# Fitting a nanobody to a Clostridium oxidoreductase

The surface this nanobody covers is built mostly of β-strands, with hydrophobic side chains set among charged and polar ones. It belongs to an FAD/NAD oxidoreductase from Clostridium, of which the sequence below may be a single domain.

Target: MSYKIFGKKKLMDEVYLIDIEAPDIVKTAKIGLFIIVKNNNEDNDISLEIIDYNKERKIITVVLQRIKDNIKKLELLKEGDFIFDIMGPFRVPYVKY

Starting nanobody: EVQLVESGGGLVQPGRSLTLSCAASGFTFSYALMGWYRQAPGKQRELVALISALKTSYADSVKGRFTISRDNAKNSIYLQMNSLRPEDTALYYCAKLVAVRRGRFGDVEVYWGQGTQVTVSS

Structure prediction before any mutation:
Amino acid sequence: MSYKIFGKKKLMDEVYLIDIEAPDIVKTAKIGLFIIVKNNNEDNDISLEIIDYNKERKIITVVLQRIKDNIKKLELLKEGDFIFDIMGPFRVPYVKY
Amino acid sequence: EVQLVESGGGLVQPGRSLTLSCAASGFTFSYALMGWYRQAPGKQRELVALISALKTSYADSVKGRFTISRDNAKNSIYLQMNSLRPEDTALYYCAKLVAVRRGRFGDVEVYWGQGTQVTVSS
């Protein structure tokens, strides 16, 4: 499933709020749950916290905070760009099952 | 209603430390995105420390000197400020950051406390 970036706001250096169109995830989203963004070319997944969501618009809002190498690709994404794959929502940031 | 009450500001000499506290009420605290902003005289308010459920983030100007922490049992956040410098002089605000709709994506509304003054002077 494609996950379109609907909005992006910088809060400070290396910290952003990102709105993502995520119809599957928004169905069970709650503030304080987490998603995992899959990195196409690396094994390092990025865990992000859901701070808001809108079921009607099918958008989740996540906070992106500095994670050195893997955050660079997410930081370069703009409105209208797509995220390869997202898993969630989860109650913990690191999910085995 | 969101309420944020800061305390712990004061006058200190350069190189000294202070701990700011913020008591929060009126919202589900443990899920909230919280931070500390400061406003120096003649400057715009800036975010200096942020804490989410996952991790903390800092402005470059305070990195290594300031530490934000959270106590969910007390609905409180703290700012430990070490190695204070005159340029850290500012009114410090506890803040709750909330994503909002404004026609643009990624907008943020910030709920503020009253602020606590930190003055670093010899």
């Amino acid at each position: 499933m494609s996950y379109k970036i609907f909005g992006k706001k910088k809060l400070m250096d290396e910290v952003y709020l990102i709105d993502i169109e995520a119809p599957d995830i928004v169905k069970t989203a709650k503030i304080g749950l987490f998603i995992i963004v899959k990195n196409n070319n690396e094994d390092n997944d990025i865990s992000l916290e859901i701070i808001d969501y809108n079921k009607e618009r099918k958008i989740i809002t996540v906070v992106l905070q500095r994670i050195k190498d893997n955050i660079k690709k997410l930081e370069l994404l703009k409105e209208g760009d797509f995220i390869f794959d997202i898993m969630g929502p989860f109650r913990v940031p690191y999910v085995k099952y | 209603e969101v309420q944020l009450v800061e305390s712990g500001g004061g006058l200190v000499q350069p190189g000294r430390s202070l701990t700011l506290s913020c008591a929060a009420s009126g919202f589900t605290f443990s899920y909230a995105l919280m931070g500390w902003y400061r406003q120096a005289p003649g400057k715009q308010r800036e975010l200096v420390a942020l804490i989410s459920a996952l991790k903390t983030s800092y402005a470059d100007s305070v990195k290594g000197r300031f530490t934000i922490s959270r106590d969910n049992a007390k609905n409180s956040i703290y700012l430990q400020m070490n190695s204070l410098r005159p340029e850290d002089t500012a009114l410090y605000y506890c803040a709750k950051l909330v994503a909002v709709r404004r026609g643009r994506f990624g907008d943020v509304e910030v709920y503020w406390g009253q602020g606590t003054q930190v003055t670093v002077s010899s």

All structures and binding outcomes here are computational estimates, and none has been measured. Residues are numbered sequentially along each chain, not by an antibody scheme. Each mutant is compared with the working design, the best variant up to that point.

## 1. L33R

Binder L33, in CDR1, lightly contacts target L11, L17 and I51. What happens if it becomes arginine?

Result: Predicted binding is far weaker, and L33 stays. The mutant cannot be placed reliably on the target, plausibly because these hydrophobic neighbors offer nothing to offset a buried charge.

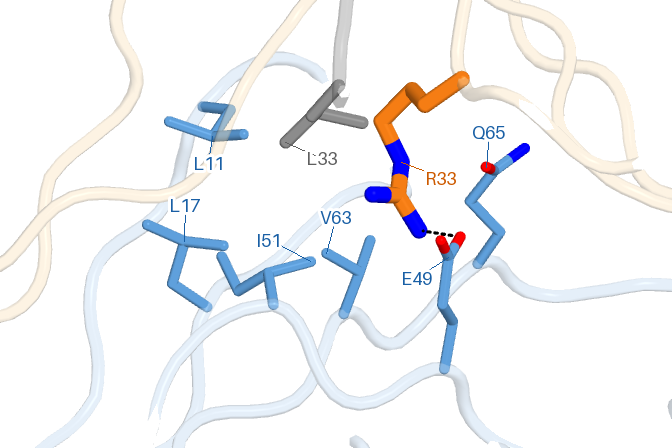
L33R near target L11, L17 and I51, with the old side chain gray, the new one orange and target residues blue. In every panel, a dashed line is a polar contact in that particular model; the text counts only contacts that most of the models share.

## 2. A53D

The backbone of binder A53, in CDR2, hydrogen-bonds to target E49. How does aspartate fare here?

Result: The mutant ranks far worse and is dropped. Its binding geometry is uncertain, but repulsion from target E49 is a likely cause.

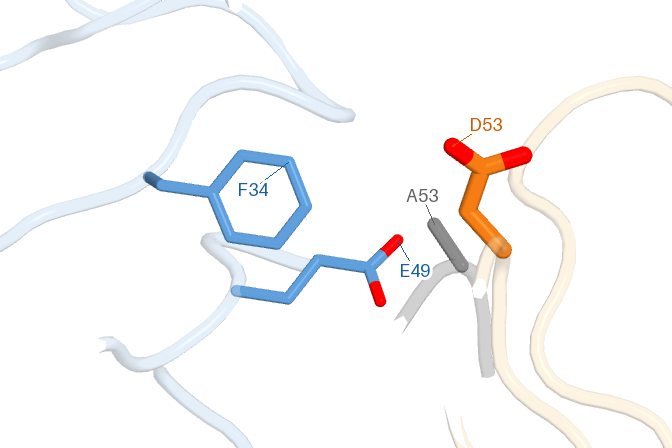
A53D beside target F34 and E49.

## 3. L50F

Binder L50, in CDR2, grazes target L11, M12, V15 and Q65. What does a phenylalanine ring do in this space?

Result: The calculation strongly disfavors it, so leucine remains. No dependable complex emerges. Light contact need not mean spare room, and the rigid ring may not fit.

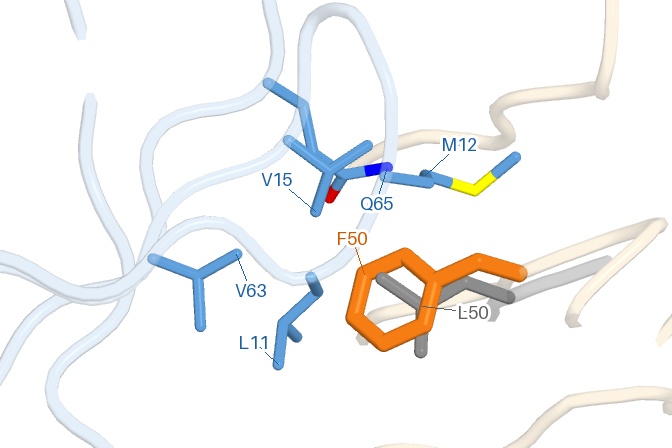
L50F among target L11, M12, V15 and Q65.

## 4. K55G

Binder K55, in CDR2, rests against target Q65 and I67 and makes a backbone hydrogen bond to Q65. What follows from removing its side chain?

Result: Predicted binding is stronger, and K55G enters the working design. The backbone bond survives, while binder L50, L54 and A99 gain packing against target V15, S47 and I51, respectively. Glycine's small size or backbone freedom may let the nanobody settle closer.

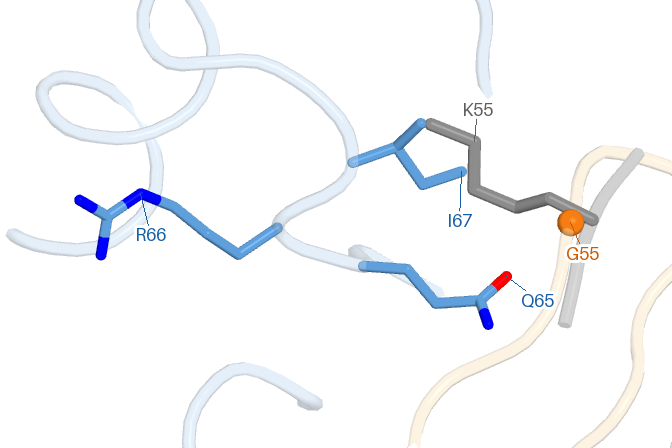
K55G near target Q65, R66 and I67.

## 5. S57T

Binder S57, in CDR2, hydrogen-bonds to target Q65. Threonine keeps the hydroxyl and adds a methyl group: does that matter?

Result: Predicted binding is sharply reduced, and serine stays. The complex is too uncertain to read contacts from, though the methyl could crowd the site or misdirect the hydroxyl.

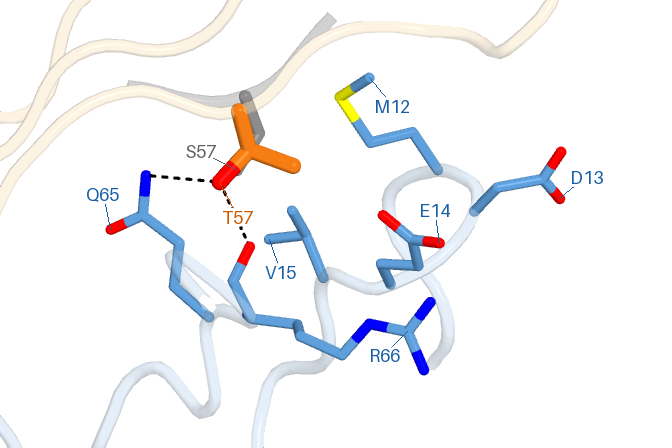
S57T near target M12, V15 and Q65.

## 6. G55L

Binder G55 holds target Q65 through a backbone hydrogen bond. How does leucine compare?

Result: It ranks worse, so glycine is retained. Leucine lies against target V63 and Q65 but loses the backbone bond. Binder S52 switches its hydrogen bond from target Q65 to E49, and packing on target F34 and S47 is lost. The side chain appears to displace CDR2.

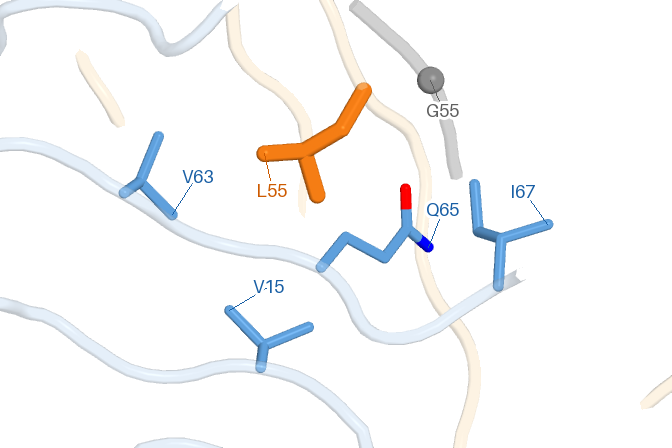
G55L beside target V63, Q65 and I67.

## 7. S57L

Suppose binder S57 trades its hydroxyl, at the hydrogen bond with target Q65, for leucine's hydrophobic bulk. Which way does the prediction move?

Result: The mutation is predicted to be very harmful and is discarded. The nanobody finds no convincing placement, perhaps because leucine needs more room and its side chain cannot hydrogen-bond.

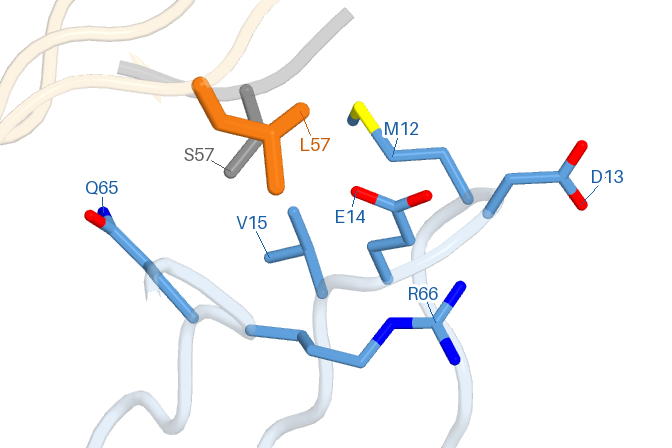
S57L near target M12, V15 and Q65.

## 8. S57H

Histidine can donate and accept hydrogen bonds. What happens when it replaces binder S57 opposite target Q65?

Result: Predicted binding is much weaker, with no trustworthy geometry, and S57 remains. Polar and nonpolar replacements both fare badly, suggesting that serine's small size matters.

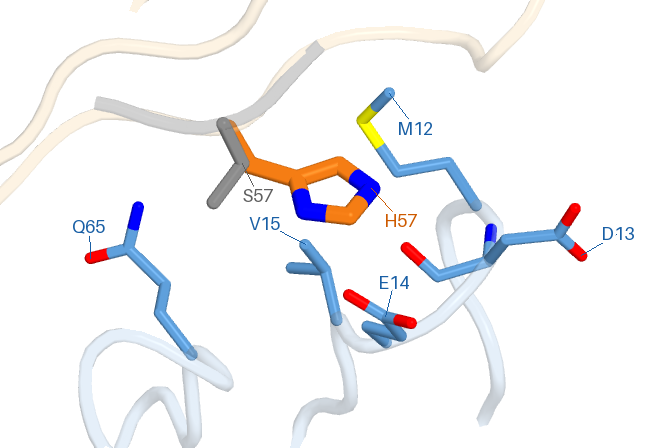
S57H, laid onto the earlier design's pose, near target M12, V15 and Q65.

## 9. G103D

Binder G103, in CDR3, makes a backbone hydrogen bond to target R57. What does aspartate change?

Result: The calculation favors it, and G103D is carried forward. In this model D103 only brushes target R57. Binder L33 gains packing on target I51 as binder A99 loses it, and binder D107 loses its salt bridge to target K9. Attraction to the arginine is conceivable, but the contacts do not explain the gain.

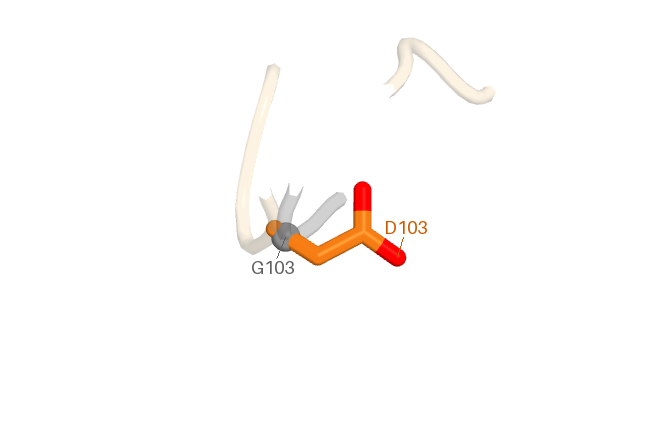
G103D, with no target residue close enough to be drawn.

## 10. Y58L

Binder Y58, in CDR2, skims target M12. What is the effect of exchanging its ring for leucine?

Result: Predicted binding is essentially unchanged, and the working design keeps tyrosine. Leucine makes the same glancing contact, so the ring probably contributes little.

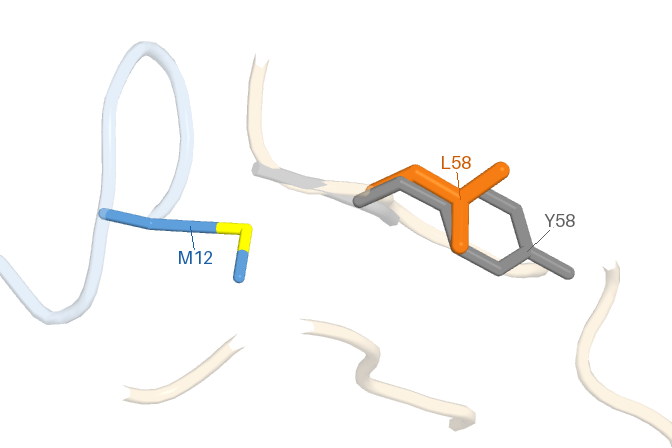
Y58L beside target M12.

## 11. L54Y

Binder L54, in CDR2, nestles against target F34, L48 and P93. How does tyrosine suit this patch?

Result: It ranks far worse and is not kept. Tyrosine retains those contacts and adds packing and a hydrogen bond with target S47, but binder Y31 and A53 lose packing on target G32 and E49, respectively. The larger ring may lift its neighbors away.

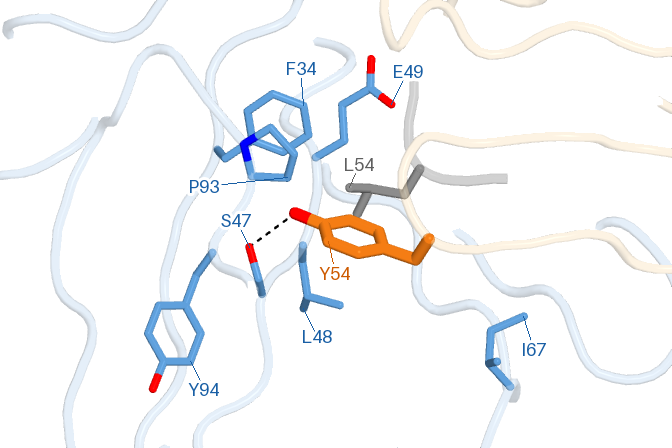
L54Y among target F34, S47, L48 and P93.

## 12. D107W

In the working design, binder D107 in CDR3 has no persistent target contact. What does tryptophan do here?

Result: Predicted binding is reduced, so aspartate stays. Tryptophan finds no lasting partner either, and the contacts leave the loss unexplained. Removing a negative charge near target K9 is one possibility.

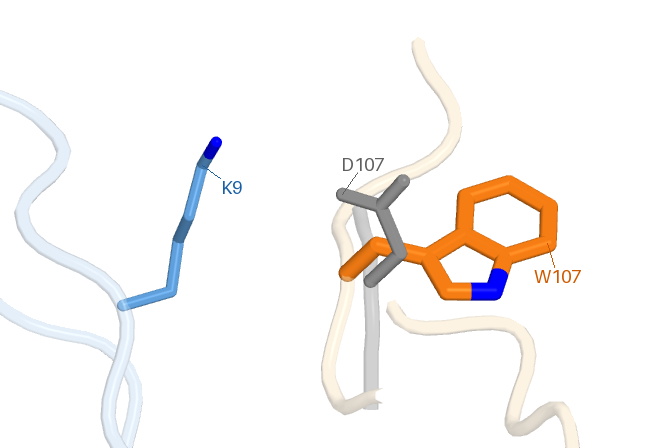
D107W near target K9.

## 13. Y58F

Binder Y58 meets target M12 only lightly. What if it loses just its hydroxyl?

Result: The mutation is predicted to be harmless, but is not adopted. Phenylalanine still grazes target M12, and binder R101 gains packing on target D52 without evident benefit. The hydroxyl seems dispensable.

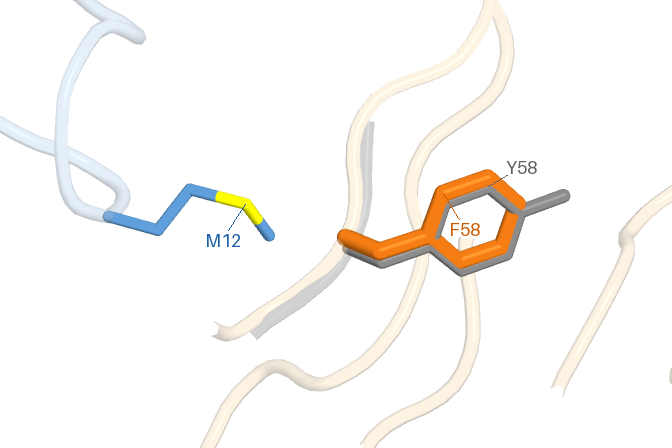
Y58F beside target M12.

## 14. G55T

Binder G55 now sits in light contact with target Q65 and I67. How does a small polar side chain, threonine, perform?

Result: The calculation disfavors it, and glycine stays. Threonine hydrogen-bonds to target E49, but binder S52 again switches from target Q65 to E49, and binder A53 loses packing on target F34 and E49. As with leucine, a side chain here seems to rearrange the loop.

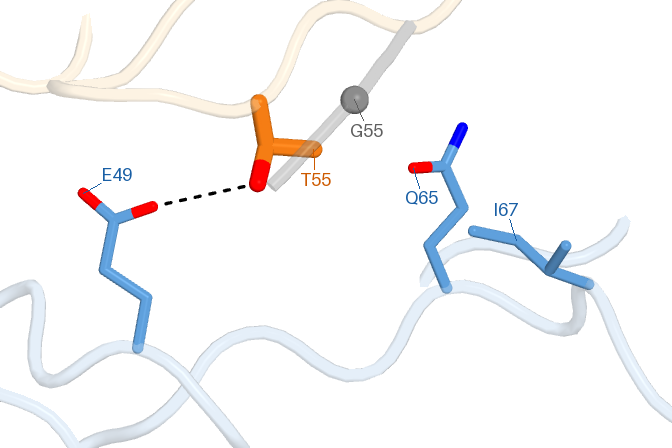
G55T near target E49, Q65 and I67.

## 15. Y58I

Isoleucine branches close to the backbone. What happens when it replaces binder Y58 at the edge of target M12?

Result: The mutant ranks about the same, and Y58 remains. Contact with the methionine is still slight, consistent with a peripheral, tolerant position.

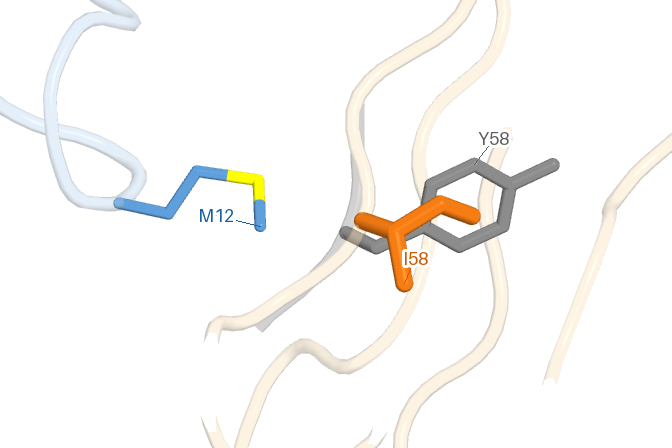
Y58I beside target M12.

## 16. A53D

With K55G and G103D in place, binder A53 lies against target F34 and E49 and keeps its backbone bond to E49. How does aspartate fare in this setting?

Result: Predicted binding is again far weaker, and alanine is retained. Aspartate preserves those contacts but puts its carboxylate close to that of target E49, supporting repulsion as the cause.

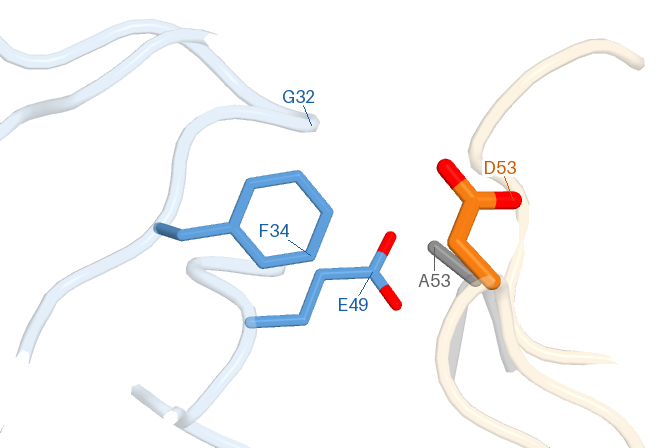
A53D near target G32, F34 and E49.

## 17. G106P

Binder G106, in CDR3, now has only marginal contact with target D19. What comes of replacing flexible glycine with constrained proline?

Result: Predicted binding is improved, and G106P joins the working design. Proline fits against target G7, K8, L17 and D19. Salt bridges form from binder K63 to target E14 and from binder D107 to target K9. Binder A99 regains packing on target I51, though binder L33, A53 and L97 lose some of theirs. The ring probably adds contact surface while steadying the loop.

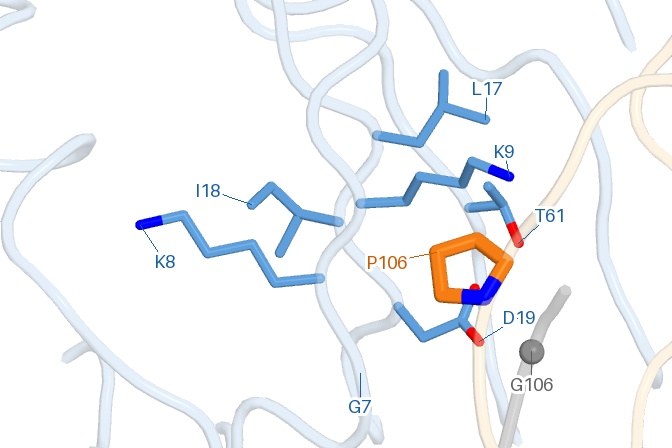
G106P against target G7, K8, L17 and D19.

## What does this target want from a binder?

The best design combines K55G, G103D and G106P. It ranks far better than the start, and its interface is predicted with moderate confidence.

Final nanobody: EVQLVESGGGLVQPGRSLTLSCAASGFTFSYALMGWYRQAPGKQRELVALISALGTSYADSVKGRFTISRDNAKNSIYLQMNSLRPEDTALYYCAKLVAVRRDRFPDVEVYWGQGTQVTVSS

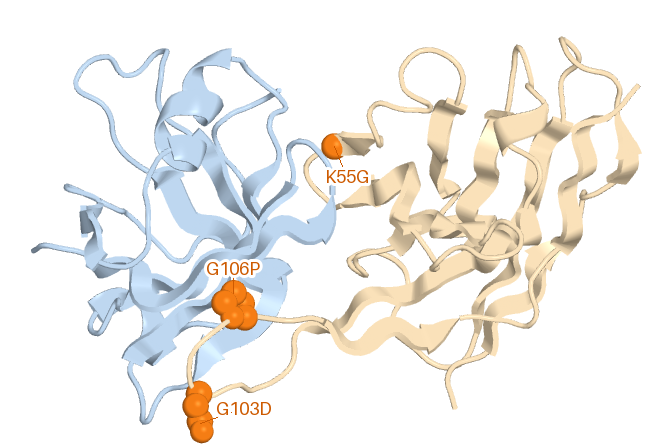
The final complex, with the target pale blue, the binder pale orange and side chains that differ from the start as orange spheres.

The predictions favor a compact CDR2. Binder S52, S57 and the backbone of G55 hydrogen-bond to target Q65, while the backbone of small, uncharged A53 engages target E49. Leucine is preferred to the aromatic residues tried at binder position 50, against target V15, and at 54, on the patch around target F34, L48 and P93.

In CDR3, they favor proline at 106 against the target's strands, aspartate at 107 near target K9 and, for less clear reasons, aspartate at 103 near target R57. Binder position 58, in CDR2, tolerates each hydrophobic replacement tried.

The calculations argue against arginine at binder position 33, a negative charge at 53, and added bulk at 50, 54, 55 or 57. On this surface, a new contact appears worthwhile only if the surrounding CDR2 contacts largely survive it.